User: The target is a putative esterase from Dietzia timorensis, and the sequence may be only one domain of it.
Target sequence: MDDRVRQEFLEMTKNTENLGSTLGFEYVEAGPDSVVIDVPVTAKLHQPVGIVHGGVYAAIAEEVASVAGQTWLGDRGNVVGVNNNTDFLRSVSEGTLRAVGTPIHRGRSQQLWRVEISDASGRVLATSQVRLANLTPKA
The starting binder is a nanobody, numbered straight along the chain.
Starting design: QVQLVESGGGLVQAGGSLRLSCAASGFFLIPYVIYWYRQAPGKEREWVAAIAVLYNITEYADSVKGRFTISRDNAKNTVYLQMNSLKPEDTAVYYCYVDRRGDYWGQGTQVTVSA

Here is the predicted structure of the unmutated complex.
């Protein structure tokens, strides 16, 4: 019993292959009012001509907002993504991306998060607004 | 530098309670699954409990289910193990553990349960 339950739980958690681990997200800060991640640029993040794929920025923004929003909501429910609007401002091919998520609005049914993604010199590469729905149990 | 530090161990009589803490520094617990393991002298480490911190999803070994409760305090970057109805067979060094691009173990805290 213990070994089988342990193995089942470990098999669930051994699925470390998720988008964050695949793209190399590294948490610098994770709390209810701010999430910061670093993403080292590797060749697997490139689009075919060698700059970071635009979709990478959107994936980073989604991760940052979802973790921040879930952390803030806590045990009151679960968040789901509703909209991700990401503007791509500058390209890079190397270095480390830093994403900073901060709240715009945290309400009973929805949240809105701003995510800014910068290079090591602080130049903004992408900016996003991510909207989340709060799925809460009904009484 | 990534570090897990356990505390709260000690000597307690059977039937008693202890609360262990696992404080993280150098990284944030929120995105991870945190485990408690224990190791009695001459035995292999055995899993005790786990928590998926962000979602507060918990699992327990059968030998401790109903007696032990794992929890977290995200503001303190800390996971707890509340151990109630302690038995002499719970005597062990207790470790917290995370798989964060590699294995990270705390140094452990001794729990001794006397008859």
């Amino acid at each position: 019993m213990d070994d089988r339950v342990r193995q089942e739980f470990l098999e669930m958690t051994k699925n470390t292959e998720n988008l964050g681990s695949t793209l190399g997200f590294e948490y610098v800060e994770a709390g209810p009012d701010s999430v910061v991640i670093d993403v080292p640029v590797t060749a697997k993040l490139h689009q075919p001509v060698g700059i970071v794929h635009g979709g990478v920025y959107a994936a980073i923004a989604e991760e940052v907002a979802s973790v921040a929003g879930q952390t803030w909501l806590g045990d009151r429910g679960n968040v789901v993504g509703v909209n991700n609007n990401t503007d791509f401002l500058r390209s890079v091919s190397e270095g480390t991306l830093r994403a900073v998520g901060t709240p715009i609005h945290r309400g009973r049914s929805q949240q809105l998060w701003r995510v800014e993604i910068s290079d090591a010199s602080g130049r903004v590469l992408a900016t996003s607004q991510v909207r989340l729905a709060n799925l809460t149990p009904k009484a | 530098q990534v570090q897990l530090v356990e505390s709260g161990g000690g000597l307690v009589q059977a039937g008693g309670s202890l609360r262990l803490s696992c404080a993280a520094s150098g990284f944030f617990l929120i995105p991870y699954v945190i485990y408690w393991y224990r190791q009695a002298p001459g035995k292999e480490r055995e899993w005790v409990a786990a928590i998926a911190v962000l979602y507060n999803i918990t699992e327990y070994a059968d030998s401790v289910k109903g007696r032990f409760t794992i929890s977290r305090d995200n503001a303190k970057n800390t996971v707890y193990l509340q151990m109630n109805s302690l038995k002499p067979e719970d005597t062990a060094v207790y470790y917290c553990y995370v798989d964060r691009r590699g294995d990270y173990w705390g140094q452990g805290t001794q729990v001794t349960v006397s008859a």
Structures and binding changes alike are computed by a prediction model, not measured in a lab. The first variant is Phe28→Gly/Pro31→Phe, both in CDR1. What is expected?

Expert: The pair is expected to hurt badly, so the starting design remains the running best. There, the binder's Phe28 lies against the target's Val28, Glu29 and Ala30, and Pro31 against Tyr27. The model can't place either replacement reliably. Gly28 has no side chain to cover that strand, a likely part of the loss, but the two mutations can't be separated.

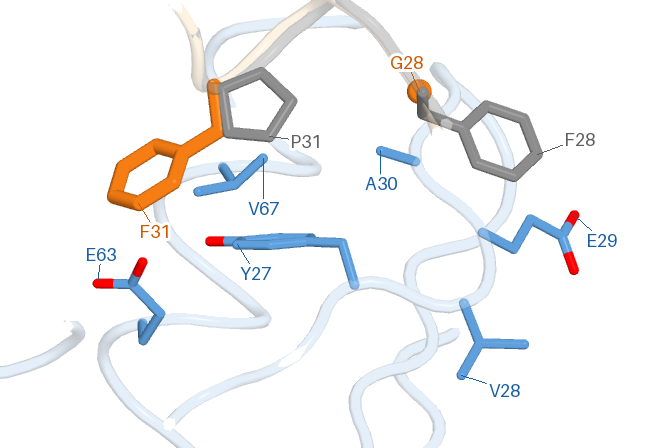
Phe28→Gly/Pro31→Phe, with the old side chains gray, the new ones orange and target residues including Tyr27, Val28, Glu29 and Ala30 blue, laid onto the earlier design's pose. These views use one predicted model apiece and draw its polar contacts as dashes; the text follows the consensus of the predictions, so the two can differ.

User: Next, Tyr35→Arg in CDR1 comes with Leu54→Met in CDR2. Does that help or hurt?

Expert: This variant is expected to hurt, plainly though not drastically, and it is not kept. In the running best, Tyr35 hydrogen-bonds to the target's Thr13 and Leu54 sits on Gln70 and Thr71, both on helices. Neither new contact is modelled with confidence. Met is still greasy, so swapping an aromatic residue for a charged one may be the larger problem, though nothing here isolates it.

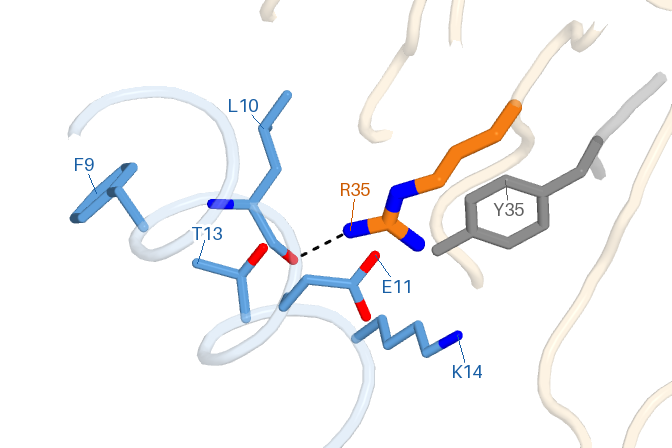
Tyr35→Arg, shown with the target's Phe9, Leu10, Glu11, Thr13 and Lys14.

User: What about Val53→Ile in CDR2 with Asp99→Lys in CDR3?

Expert: Little change is expected either way, and the running best stays. Neither original residue has a lasting contact with the target. Ile53 gains none, while Lys99 comes to rest against the target's Lys14. The binder also shifts, and its Glu59 loses Phe9. Two positive side chains side by side are a poor match, which may be why the new contact brings no benefit.

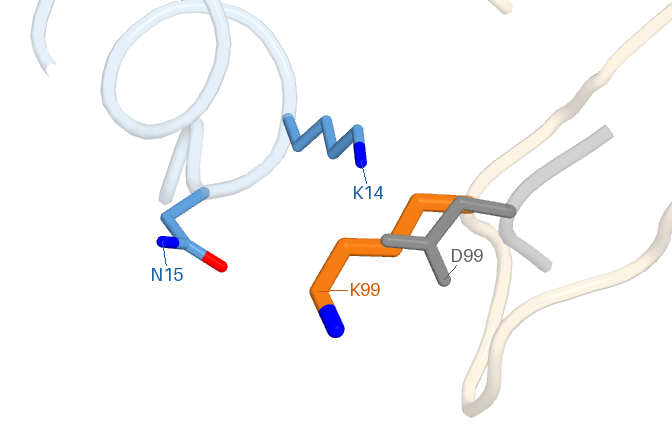
Asp99→Lys, shown with the target's Lys14 and Asn15.

User: Now Pro31→Gly in CDR1 and Asn56→Ser in CDR2.

Expert: A large loss is expected, and neither mutation is carried forward. Pro31 covers the target's Tyr27 in the running best, whereas Asn56 only grazes Asp75, in a loop. No dependable contact can be read for Gly31 or Ser56. Losing the Pro side chain beside an aromatic ring probably matters, but the share due to Ser56 is unknown.

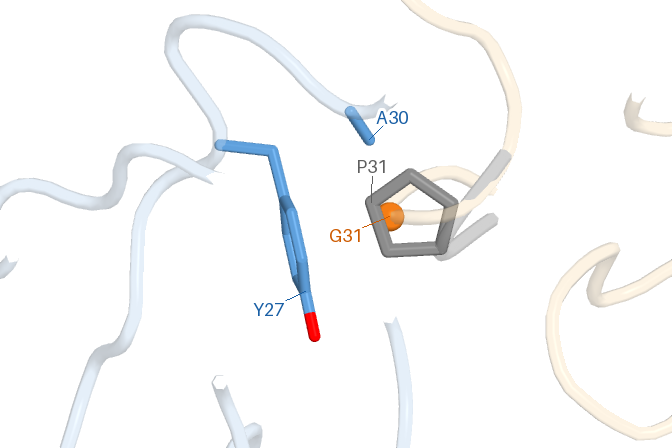
Pro31→Gly, shown with the target's Tyr27 and Ala30.

User: And Phe28→Asn/Ile30→Leu, both in CDR1?

Expert: Together they are expected to hurt badly, so both are dropped. Phe28 touches Val28, Glu29 and Ala30 of the target, and Ile30 also meets Ala30. The modelled positions of Asn28 and Leu30 are too uncertain to interpret. Leu is about as greasy as Ile, so the contacts alone don't explain so large a drop, or say which mutation causes it.

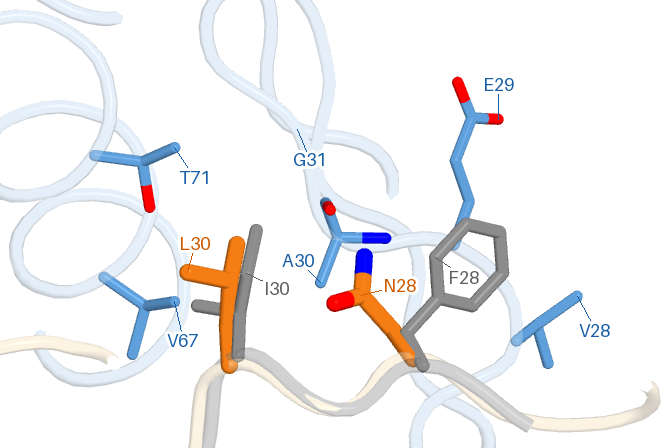
Phe28→Asn/Ile30→Leu, shown with the target's Val28, Glu29, Ala30, Gly31, Val67 and Thr71, laid onto the earlier design's pose.

User: Ile30→Pro, still in CDR1, is paired with Ala50→Gln in CDR2. What then?

Expert: Again the variant is expected to hurt severely, leaving the running best as it was. Ile30 rests on the target's Ala30, and the small Ala50 fits against Phe9 on a helix. Neither Pro30 nor Gln50 gets a trustworthy placement. Gln is bulkier and more polar than Ala, which may suit the contact with Phe9 poorly, but Pro30 could be equally to blame.

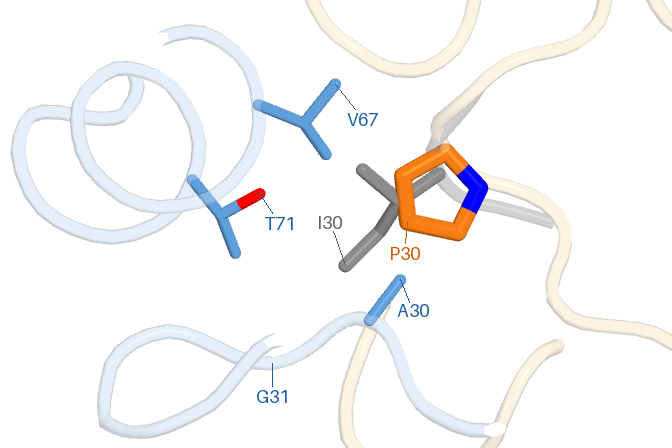
Ile30→Pro, shown with the target's Ala30, Gly31, Val67 and Thr71.

User: Tyr35→Glu in CDR1 and Arg101→Lys in CDR3?

Expert: This variant is expected to help, and both mutations enter the running best. Tyr35's hydrogen bond to Thr13 gives way to a salt bridge between Glu35 and the target's Arg6. Residue 101 has no steady contact before or after. Elsewhere, Ala52 now meets Thr13, Asn56 hydrogen-bonds to Asp75 and Ile57 reaches Phe9. Opposite charges at Glu35 and Arg6 offer a sensible reason, though the pair was not split.

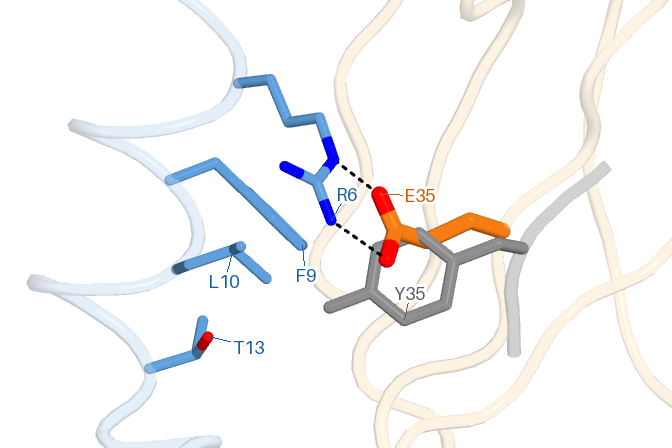
Tyr35→Glu, shown with the target's Arg6, Phe9, Leu10 and Thr13.

User: From that running best, try Glu35→Arg with Leu54→Gln.

Expert: The expected effect is strongly harmful, so Glu35 and Leu54 stay. Glu35 pairs with the target's Arg6, and Leu54 now covers Val67 and Gln70. The model settles on no clear contacts for either replacement. Arg35 would put like charges together at Arg6, a plausible cause, while Gln54 gives up a greasy side chain at the same time.

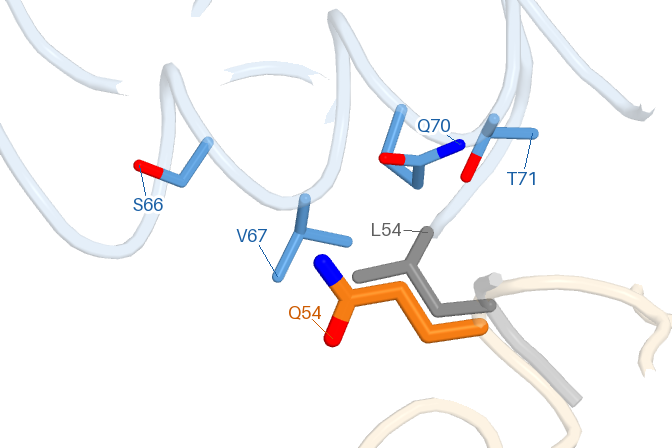
Leu54→Gln, shown with the target's Ser66, Val67, Gln70 and Thr71.

User: Leu54→Gly/Ile57→Val, both in CDR2?

Expert: Expect this one to hurt badly too; it is not adopted. Leu54's hold on Val67 and Gln70 shrinks to a faint touch on Gln70, and the neighbouring Tyr55 loses Gln70 as well. Val57 still meets Phe9, as Ile57 does. Ile30 gains Val67 and Val33 gains Leu10, yet these don't make up the difference. The missing side chain at position 54 is the likelier cause.

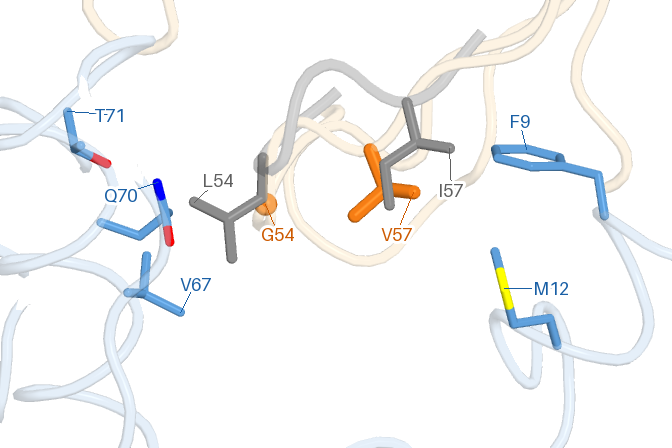
Leu54→Gly/Ile57→Val, shown with the target's Phe9, Met12, Val67, Gln70 and Thr71.

User: Phe28→Asn returns, this time with Thr58→Ser in CDR2. What is the outcome?

Expert: Here the variant is expected to help, and Asn28 and Ser58 join Glu35 and Lys101 in the running best. Asn28 keeps only Ala30 of Phe28's three target contacts, while residue 58 just brushes Phe9 before and after. Val33 gains Leu10 and Leu54 gains Thr71, which may offset the loss. So Asn28 can be tolerated, and its earlier failure alongside Leu30 need not be its own fault.

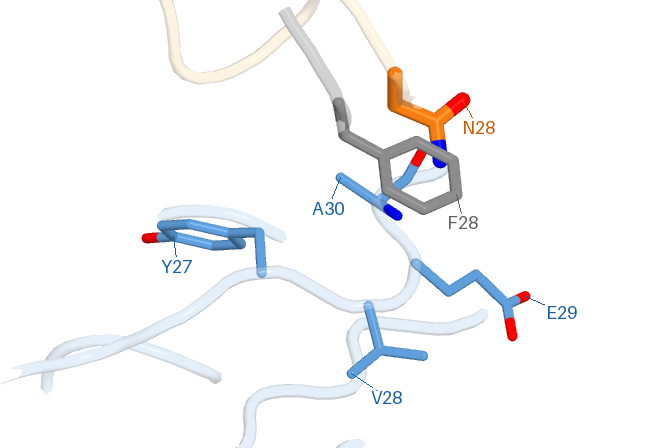
Phe28→Asn, shown with the target's Tyr27, Val28, Glu29 and Ala30.

User: Asn28→Met/Glu35→Leu, both in CDR1?

Expert: It is expected to hurt clearly, and the running best holds. Met28 still touches the target's Ala30, but Leu35 has no steady contact where Glu35 had its salt bridge with Arg6. The pose moves: Val33 loses Leu10, Tyr37 its hydrogen bond to Arg6, and Trp47 its contact with Val5, while Asp99 gains Thr16. An uncharged Leu can't answer Arg6's charge, which probably contributes.

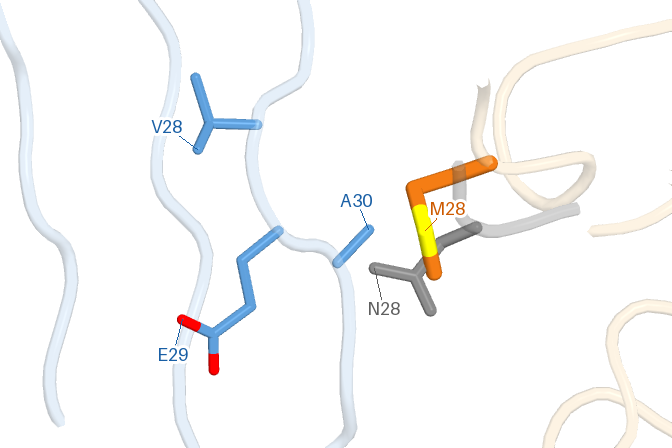
Asn28→Met, shown with the target's Val28, Glu29 and Ala30.

User: Then Ile51→Thr with Leu54→Arg, in CDR2.

Expert: A severe loss is expected, and both mutations are left out. Ile51 scarcely reaches the target's Phe9, whereas Leu54 lies across Val67, Gln70 and Thr71. The new side chains can't be positioned with any certainty. Arg54 puts a charge where a greasy side chain had covered Val67, so it is the stronger suspect, without being proven.

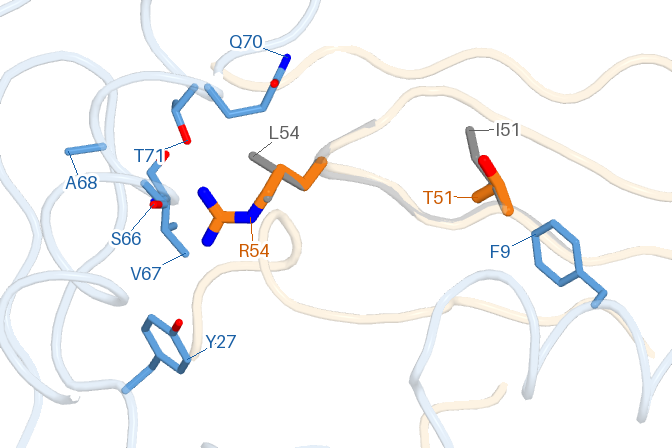
Ile51→Thr/Leu54→Arg, shown with target residues including Phe9, Val67, Gln70 and Thr71, laid onto the earlier design's pose.

User: Pro31→Phe comes back, now with Glu59→Leu in CDR2.

Expert: This pair, too, is expected to hurt greatly, and Pro31 and Glu59 remain. Pro31 lies on the target's Tyr27 and Ala30; Glu59 lies along Val5 and Phe9. Confidence is too low to say what Phe31 or Leu59 touches. The larger Phe may not fit Pro31's place, which would agree with its earlier failure, but each time it had a partner.

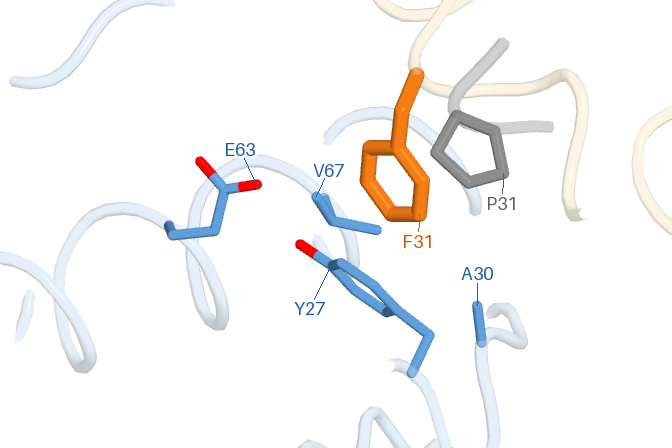
Pro31→Phe, shown with the target's Tyr27, Ala30, Glu63 and Val67.

User: Ile30→Lys in CDR1 with Ala50→Thr in CDR2?

Expert: Once more, the mutations are expected to hurt badly, and the running best is unchanged. Ile30 meets the target's Ala30 and Ala50 meets Phe9. For Lys30 and Thr50 the model offers no firm contacts. Lys replaces a greasy side chain with a charged one beside Ala30, a reasonable explanation, although Thr50 may share the blame.

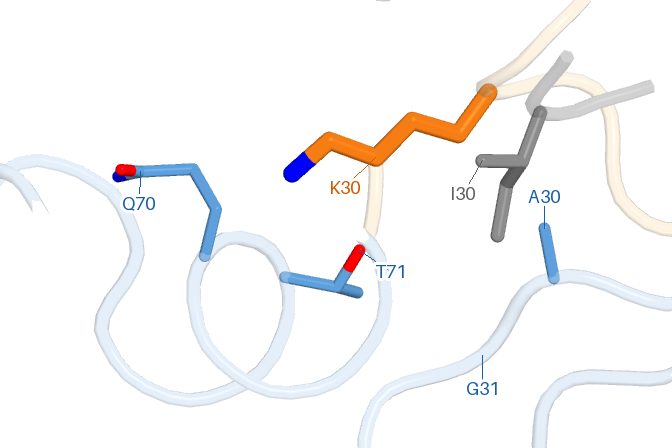
Ile30→Lys, shown with the target's Ala30, Gly31, Gln70 and Thr71.

User: Asn56→His in CDR2 and Lys101→Tyr in CDR3?

Expert: The variant is expected to be much weaker, so Asn56 and Lys101 are kept. In the running best, Asn56 hydrogen-bonds to the target's Asp75, and Lys101 forms a salt bridge with Glu26. His56 and Tyr101 have no lasting contact, and the framework residue Arg72 also loses its salt bridge with Asp75. Tyr lacks the positive charge that pairs with Glu26, so several polar links probably fail together.

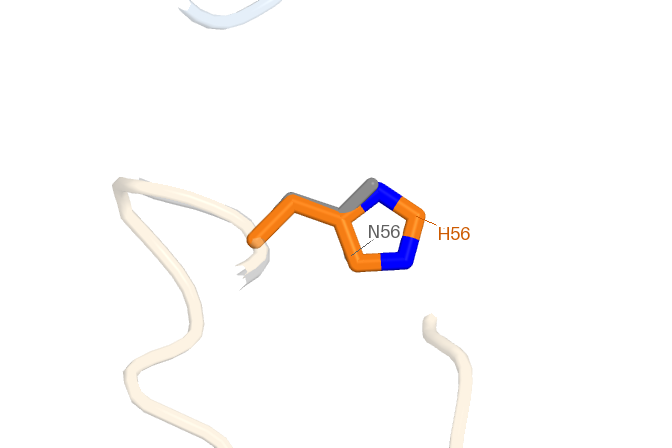
Asn56→His, with the old binder laid onto the new pose and no target residue close enough to be drawn.

User: Leu54→Glu in CDR2 with Tyr97→Ile in CDR3?

Expert: Major harm is expected, and neither mutation is taken up. Leu54 covers Val67, Gln70 and Thr71 on the target, while Tyr97 makes only a passing contact with Arg6. Where Glu54 and Ile97 would sit remains unclear. A negative charge in place of Leu's greasy surface is the more likely fault, though Ile97 is untested alone.

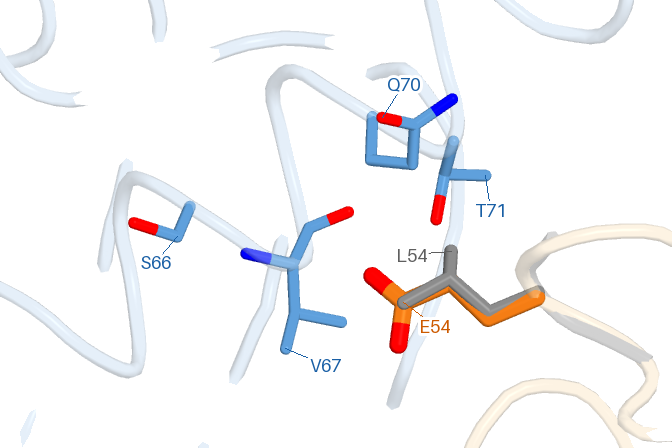
Leu54→Glu, shown with the target's Ser66, Val67, Gln70 and Thr71, laid onto the earlier design's pose.

User: Tyr55→Trp/Ile57→Ser, both in CDR2?

Expert: These mutations are expected to hurt, by a plain rather than a large margin, and are not kept. Trp55 still lies on the target's Gln70 and Ser57 still meets Phe9, so the listed contacts don't explain the drop. Ser is smaller and more polar than Ile, which may weaken the match to Phe9.

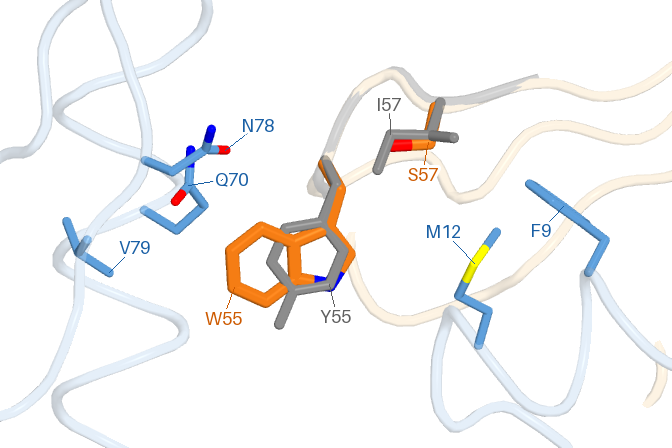
Tyr55→Trp/Ile57→Ser, shown with the target's Phe9, Met12, Gln70, Asn78 and Val79.

User: Which design is the overall best?

Expert: It is the running best with Asn28, Glu35, Ser58 and Lys101. Against the start, these four mutations together are expected to help by a large margin, though confidence in the modelled interface is only moderate.
Final design: QVQLVESGGGLVQAGGSLRLSCAASGFNLIPYVIEWYRQAPGKEREWVAAIAVLYNISEYADSVKGRFTISRDNAKNTVYLQMNSLKPEDTAVYYCYVDRKGDYWGQGTQVTVSA

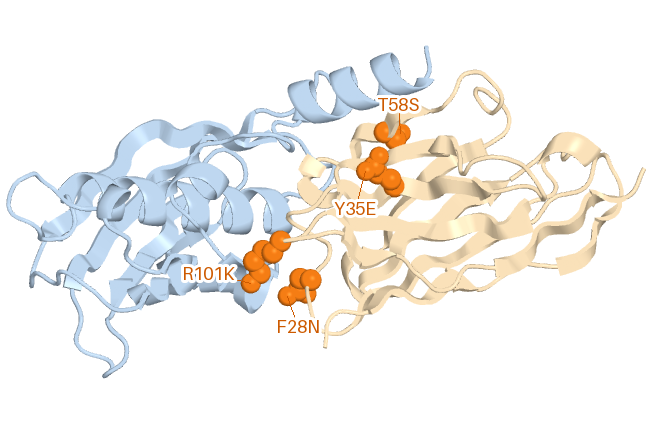
The whole final complex, with the target pale blue, the binder pale orange and the side chains that differ from the start as orange spheres.

User: So what does this target want from a binder?

Expert: The predictions favor a greasy CDR2 tip, a compact CDR1 and well-placed charges. Leu54 should stay: Met, Gln, Gly, Arg and Glu all lose there, each alongside another mutation. Ile30 and Pro31 are best kept against the strand at Tyr27 and Ala30, since every replacement tried sits in a badly weakened pair. Ala50, small against Phe9, also looks worth keeping, as does Ile57, where Val at least preserves the contact.

Position 35 favors a negative charge facing Arg6; Arg and Leu both appear in losing pairs. Lys101 facing Glu26, and Asn56 and Arg72 facing Asp75, form a polar rim worth protecting. Position 28 is more forgiving, since Asn works in one pairing. Avoid putting positive charge near Arg6 or Lys14, or polar or charged side chains at position 54. Because every variant changes two residues, these remain leanings, best checked with single mutations.